Substitutions in a minibinder directed at a PadR family regulator

The target was a PadR family transcriptional regulator from the Terrabacteria group.

Target sequence: MSATPPLTPAVFHILLALSSGERHGYGIMKQVESDTQGKVTMGPGTLYGSLKRMLDAGLVRESDKRVDPEMDDERRIYYQITGVGTQALNVELERYKRIVTLAQERKLYPKTYSL

Starting minibinder: HRSLLEELRSVKNPKDLRRFLKEAKRRDPEFIRAFFAADAEDAADEPAAEIDEAFEAFMEKDDFDDWADHPEGFDQLLKSLLEFLEQ

Modelled complex:
């Protein structure tokens, strides 16, 4: 596999949010907020702009529209991570692991691993 | 012209919010670009055409409704717009 460039923070968080299952756009934002303990709140501009570029790059795909059981609207678009997207996510996670390991060797994080 | 802030304060529901956003884009596209790029951290270098494309994608009925029909999503978007206009 050829190396890929680092993911932007938005792309990384969206892929991570979709790694546990398909979600519609609002659901992605909520999962990112949960994954970051509220420290990252993704607005609709960043979210849908990133999703458009990720669709074009093949990192995600649209699923068939379906009803969100908590909503009346029957026209929700769900997104799911692709095999290409999973590969990109795993490459990025390995890069972060190396950076954390380096920081621990330099005694910046002496107590615990960041996961 | 009435200020965008005065108009936003009269928004009560998703239909009013959609109308507000479309009107704001027409009247003050720089405001909409700044708001839509606010979370991108480095929005100053993003081409206006890409921001405009993202706005239009969000304003398509399915994407806007996905966000605004959740009570929390509507409240979040309204609160964020209010905070942005008051800064």
């Amino acid at each position: 596999m050829s190396a890929t460039p680092p993911l932007t923070p938005a792309v990384f968080h969206i892929l991570l949010a979709l790694s546990s299952g398909e979600r519609h756009g609002y659901g992605i934002m909520k999962q990112v907020e949960s994954d970051t303990q509220g420290k990252v709140t993704m607005g609709p501009g960043t979210l849908y702009g990133s999703l458009k570029r990720m669709l074009d790059a093949g990192l995600v795909r649209e699923s068939d529209k379906r009803v969100d059981p908590e909503m009346d609207d029957e026209r929700r678009i769900y997104y799911q991570i692709t095999g290409v997207g999973t590969q990109a996510l795993n490459v990025e996670l390995e890069r972060y692991k190396r950076i954390v390991t380096l920081a621990q060797e330099r005694k910046l994080y002496p107590k615990t691993y960041s996961l | 012209h009435r200020s965008l802030l005065e108009e936003l304060r009269s928004v009560k529901n998703p239909k009013d919010l959609r109308r507000f956003l479309k009107e704001a884009k027409r009247r003050d596209p720089e405001f909409i670009r700044a708001f839509f790029a606010a979370d991108a951290e480095d929005a100053a270098d993003e081409p206006a055409a890409e921001i405009d494309e993202a706005f239009e994608a969000f304003m398509e009925k399915d994407d806007f409704d996905d966000w605004a029909d959740h009570p929390e999503g509507f409240d979040q978007l309204l609160k964020s717009l209010l905070e942005f206009l008051e800064q």

All structures and outcomes described here were computed, and no affinity was measured.

The first variant combined D39F and F58Y. Binder Asp39 grazed target Gly43 and Thr46, while Phe58 lay against target Pro44 and Tyr48. The variant was predicted to rank below the reference (the best design so far, initially the starting sequence). It could not be placed reliably, perhaps because the added bulk crowded the target's backbone.

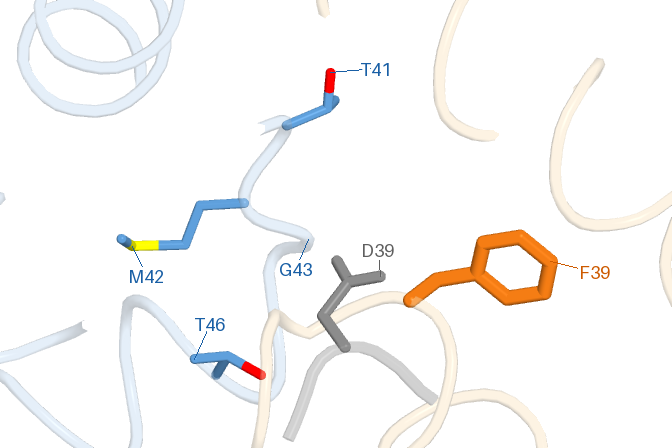
D39F near target Gly43 and Thr46, with the old side chain gray, the new one orange and target residues blue. Only one of the repeated predictions is pictured each time, with dashes for its possible hydrogen bonds; the text follows the consensus of the predictions, so the two can differ.

W67T and D69Y came next. Binder Trp67 covered target Tyr26, Met29, Pro44, Leu47 and Tyr48, whereas Asp69 had no steady partner. The pair reduced predicted binding and left the pose uncertain. Threonine was probably too small for this hydrophobic patch, although its effect was not isolated.

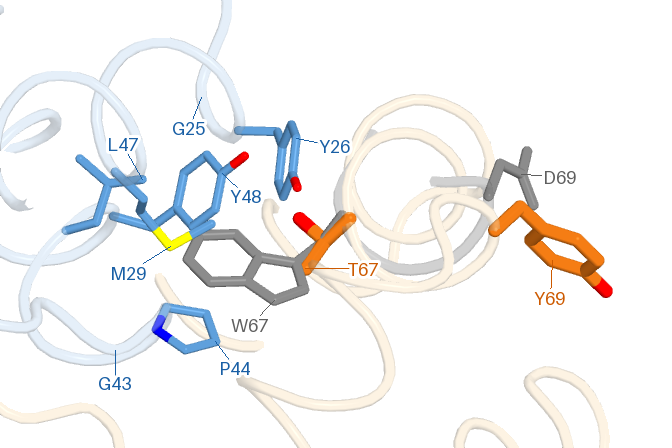
W67T and D69Y, with target Tyr26, Met29, Pro44 and Tyr48.

A57Y and D69T replaced binder residues that lacked steady target contacts. This variant was a better predicted binder and became the reference. Tyr57 lay against target Lys52 and Leu55 and hydrogen-bonded to Glu62 and Tyr79, while Thr69 found no partner. The tyrosine's reach plausibly explained the gain, though removing the charge at binder position 69 may have contributed.

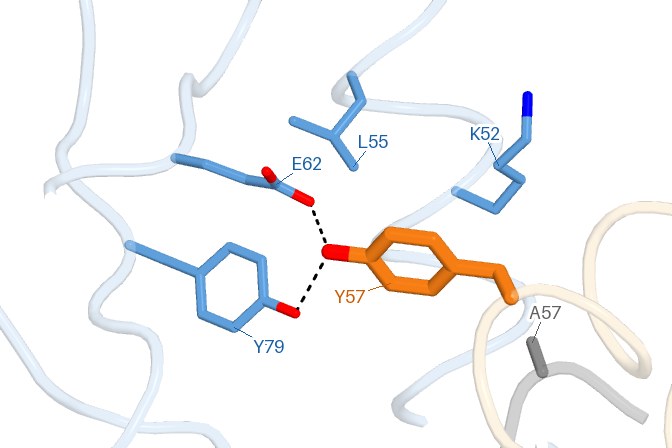
A57Y beside target Lys52, Leu55, Glu62 and Tyr79.

A38S altered a binder residue that only brushed target Thr46. The binder ended up with about the same predicted binding, and the substitution was not kept. Ser38 made no lasting contact, consistent with a peripheral position.

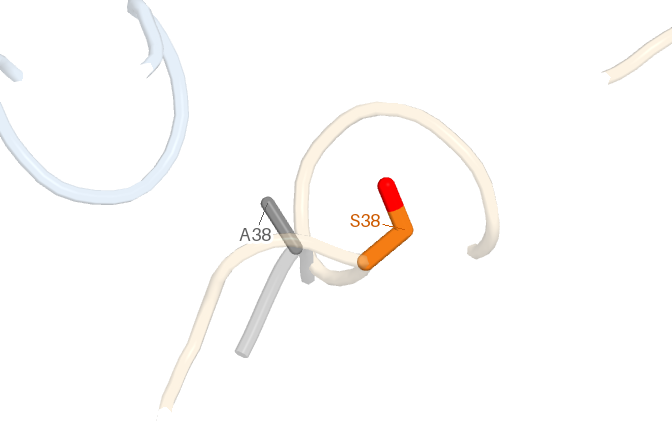
A38S, with no target residue near enough to draw.

D66M and E72F removed two binder carboxylates. Asp66 had hydrogen-bonded to target His24 and the Tyr26 backbone and formed a salt bridge with Arg76, while Glu72 had paired with target Lys30. Against the reference, the variant ranked far lower for predicted binding. No reliable pose emerged, probably because nonpolar side chains could not replace these polar interactions.

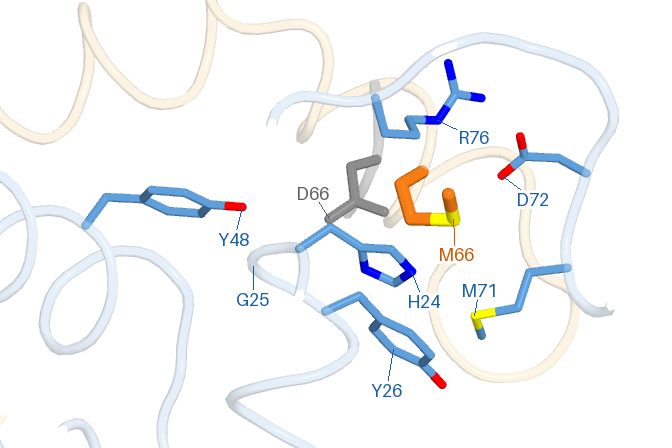
D66M among target His24, Gly25, Tyr26 and Arg76.

D63N changed a binder residue that touched target Tyr48 and hydrogen-bonded to Tyr79. The binder bearing it was predicted to engage the target far more tightly and became the reference. Asn63 kept both contacts and added a backbone-mediated hydrogen bond with target Tyr48, to which binder Asp66 now also bonded. A neutral amide may have been cheaper to bury, and may have eased repulsion within this acidic stretch of the binder.

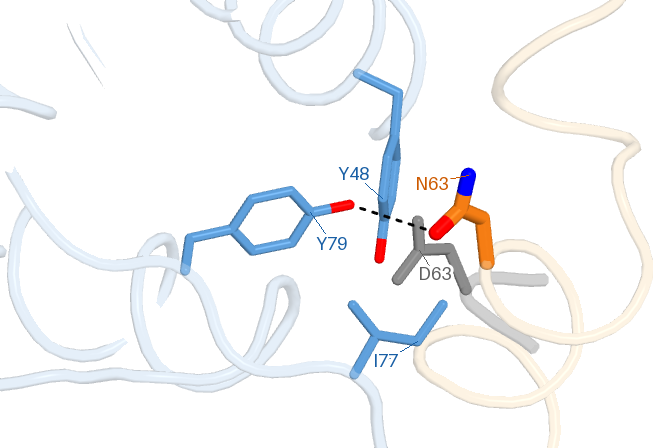
D63N with target Tyr48, Ile77 and Tyr79.

E60R, W67Y and H70S were combined. Binder Glu60 had no steady partner, Trp67 covered the hydrophobic patch, and His70 touched target Tyr26 and Met71. The variant was predicted to rank alongside the reference, which was retained. Arg60 formed a salt bridge with target Glu62, Tyr67 contacted only target Met29 and Pro44, and Ser70 kept target Tyr26. Gains and losses may have canceled.

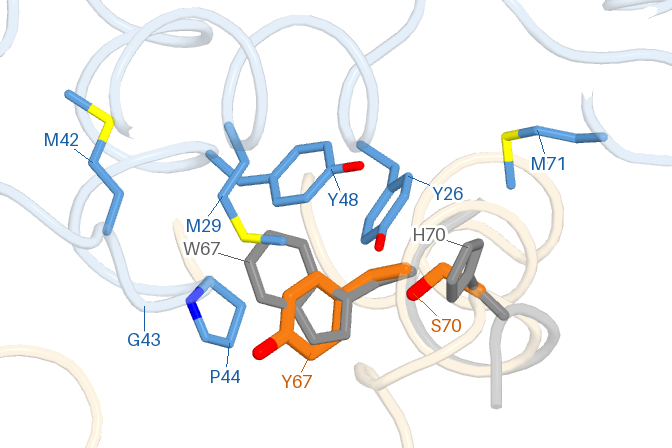
W67Y and H70S near target Tyr26, Met29, Pro44 and Met71.

D39T and Y57R followed. Binder Asp39 now hydrogen-bonded to the backbone of target Gly45 and Thr46, while Tyr57 touched target Tyr48, Lys52 and Leu55 and bonded to Glu62 and Tyr79. Together the substitutions sharply reduced predicted binding. Thr39 kept only part of the hydrogen bonding, and Arg57 paired with target Glu62 but lost Lys52, Leu55 and Tyr79. The salt bridge apparently could not offset these losses.

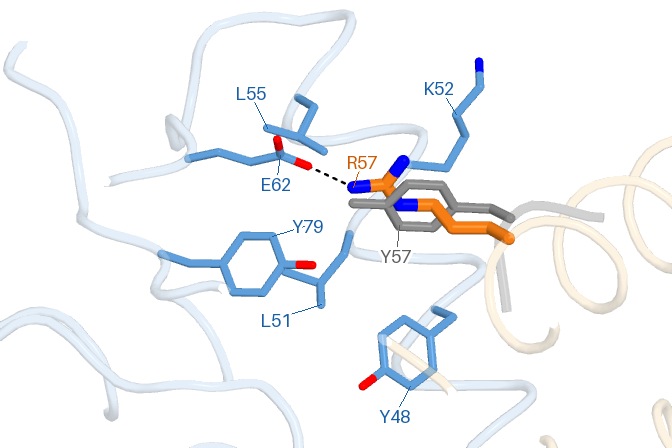
Y57R with target Tyr48, Lys52, Leu55, Glu62 and Tyr79.

E50D, W67F and H70N altered binder Glu50, which grazed target Arg53, along with Trp67 on the hydrophobic patch and His70 beside target Tyr26 and Met71. The variant was about as good a predicted binder as the reference and was not adopted. Asp50 had no steady contact and Asn70 kept only target Tyr26. Phe67 covered most of the patch, suggesting that another aromatic ring could serve there.

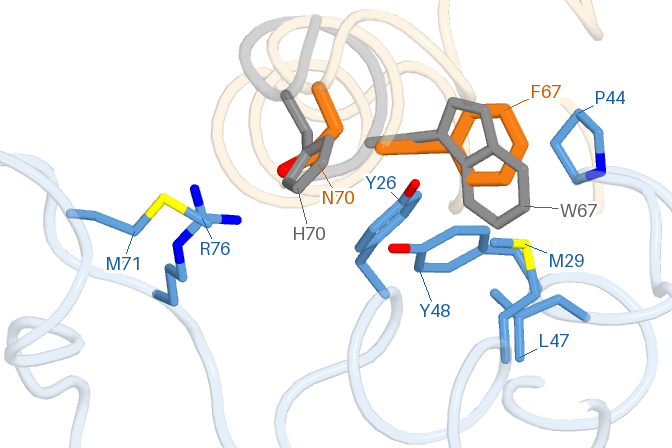
W67F and H70N with target Tyr26, Met29, Pro44, Leu47 and Tyr48.

S10R affected a residue in the binder's first helix with no steady target contact. Predicted binding stayed about the same, and the reference stood. Arg10 likewise made no contact, presumably being too distant.

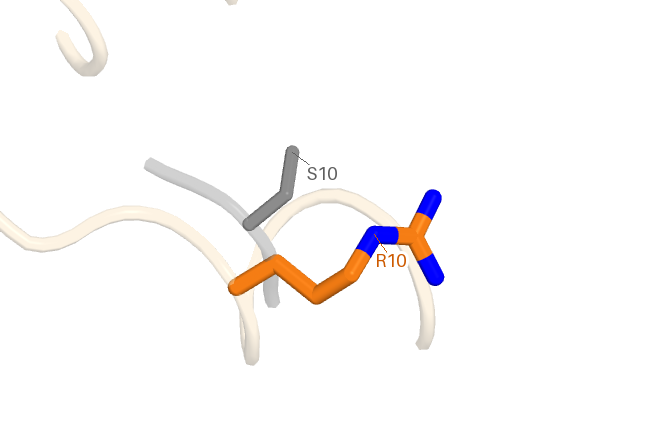
S10R, with no target residue within drawing range.

S80Q lengthened a side chain without a target partner in the binder's last helix. The variant ranked about level with the reference in predicted binding and was set aside. Gln80 only skimmed target Gly43 and Pro44, probably too lightly to matter.

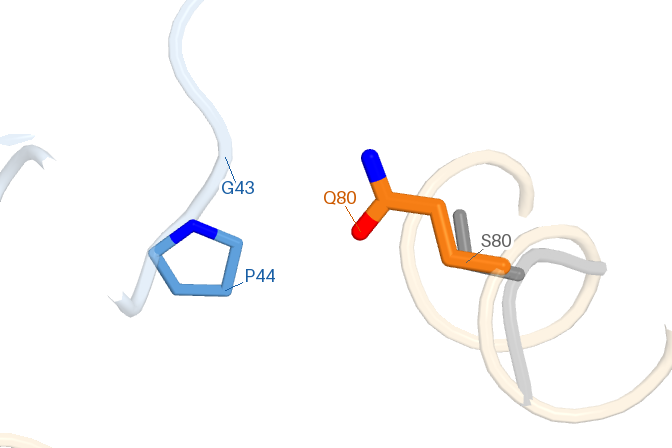
S80Q near target Gly43 and Pro44.

E41N, E46K and A54K were introduced together. Binder Glu41 grazed target Thr46, Glu46 formed a salt bridge with target Arg53, and Ala54 brushed target Gly49. This binder was predicted to engage the target more tightly and became the reference. Asn41 and Lys46 had no steady partners, but Lys54 lay against target Gly45 and hydrogen-bonded to Thr46. Binder Tyr57 lost its hydrogen bonds. The new lysine contacts or the binder's reduced negative charge may have outweighed the losses.

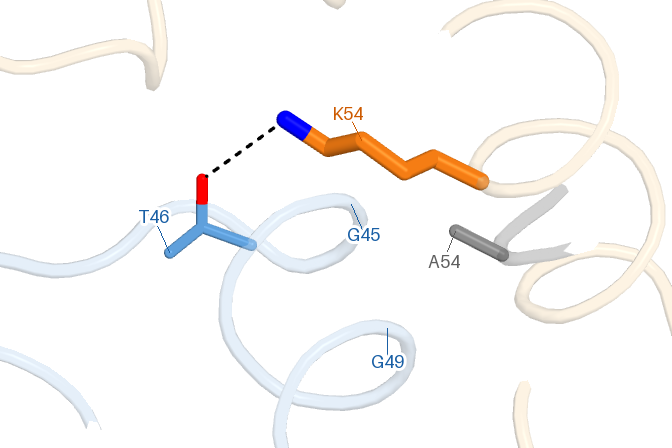
A54K beside target Gly45, Thr46 and Gly49.

W67M replaced the binder ring spanning target Tyr26, Met29, Gly43, Pro44, Leu47 and Tyr48. The variant was predicted to rank below the reference. Met67 lost target Gly43 and Leu47, and binder Asp66 lost its salt bridge to target Arg76. A flexible chain probably filled the patch less well than a broad ring.

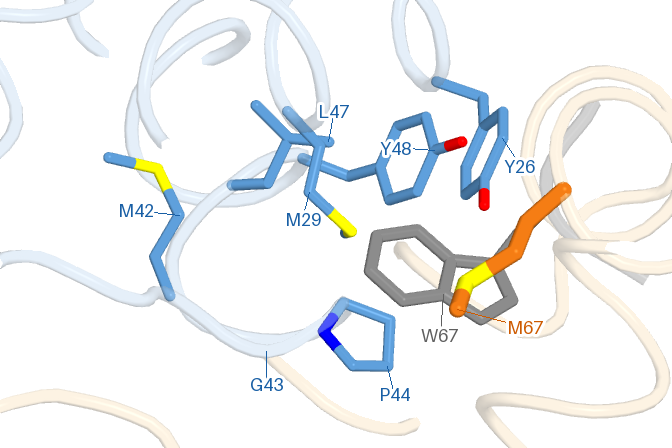
W67M against target Tyr26, Met29, Pro44, Leu47 and Tyr48.

H70S was then tested alone, replacing the binder histidine next to target Tyr26 and Met71. It did essentially nothing to predicted binding and was not kept. Ser70 gave up target Met71 but hydrogen-bonded to Arg76, apparently an even exchange.

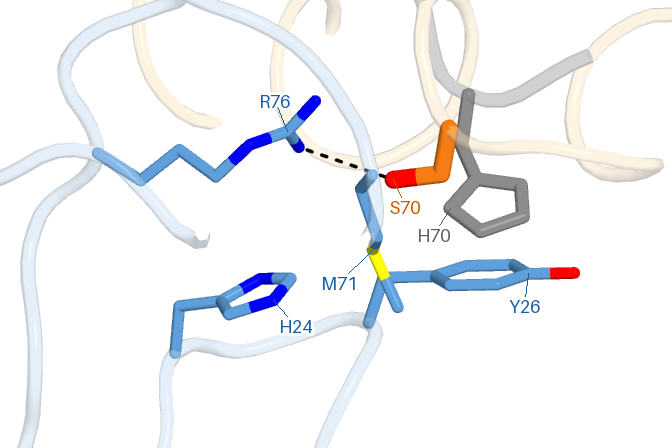
H70S with target His24, Tyr26, Met71 and Arg76.

N41E and W67Y changed binder Asn41, which had no steady partner, and Trp67 on the hydrophobic patch. The variant was a worse predicted binder than the reference. Glu41 touched target Pro9 and bonded to the Ala10 backbone, while Tyr67 lost target Gly43 and Leu47. Either the restored charge or the smaller ring could have been responsible, although tyrosine had been tolerated in an earlier combination.

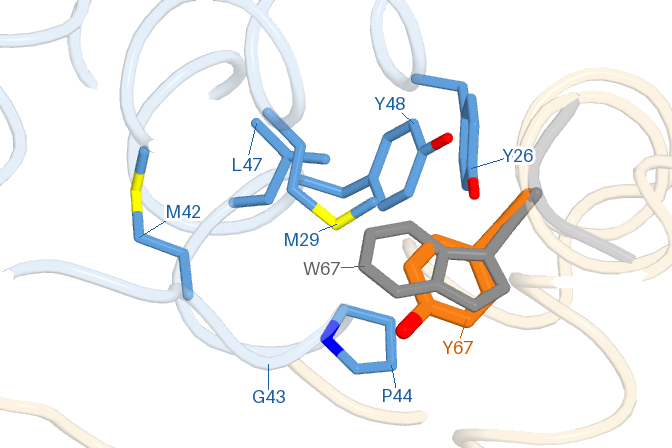
W67Y with target Tyr26, Met29, Pro44 and Tyr48.

N41E was also paired with E60R, at binder positions that both lacked steady contacts. The binder ended up with far weaker predicted binding. Glu41 touched target Pro9 and Arg60 paired with target Glu62, while binder Lys54 slipped from target Gly45 and binder Asp66 and Trp67 each lost an interaction with target Tyr48. These shifts did not clearly explain so large a drop. Both N41E variants fared worse, which cast suspicion on Glu41 without isolating it.

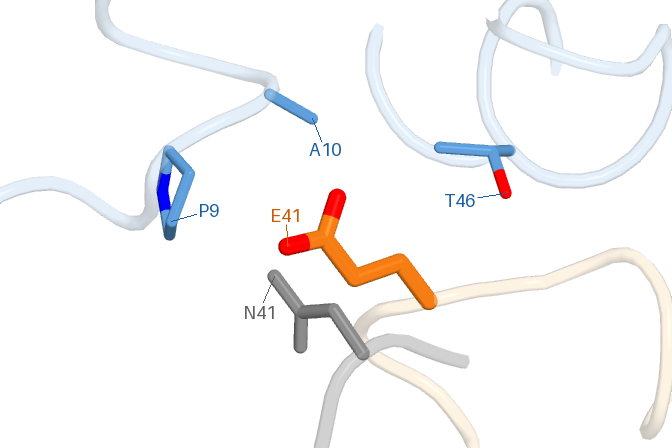
N41E near target Pro9, Ala10 and Thr46.

The best design carried E41N, E46K, A54K, A57Y, D63N and D69T. It had a confidently modelled interface and ranked far above the start in predicted binding.

Final minibinder: HRSLLEELRSVKNPKDLRRFLKEAKRRDPEFIRAFFAADANDAADKPAAEIDEKFEYFMEKDNFDDWATHPEGFDQLLKSLLEFLEQ

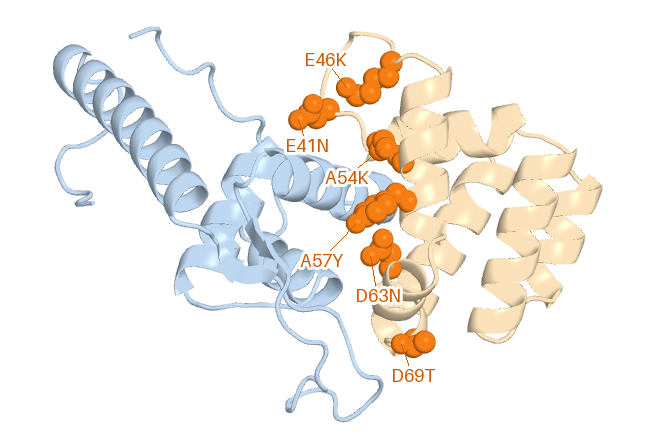
The final complex, with the target pale blue, the binder pale orange and side chains differing from the start as orange spheres.

Overall, the predictions favored an aromatic residue at binder position 67, with tryptophan covering the target's Tyr26, Met29, Pro44, Leu47 and Tyr48, and neutral Asn63 beside target Tyr48, the only gain traced to a single substitution. Combined substitutions supported binder Asp66 facing target His24 and Arg76, Glu72 facing target Lys30, Asp39 and Lys54 near target Gly45 and Thr46, and Tyr57 and Phe58 against target Tyr48. Binder positions 10, 38, 70 and 80 tolerated the changes tried. The predictions argued against threonine or methionine at binder position 67, nonpolar replacement of Asp66 and Glu72 together, added bulk at positions 39 and 58 together, and, tentatively, Arg57 or a return to Glu41.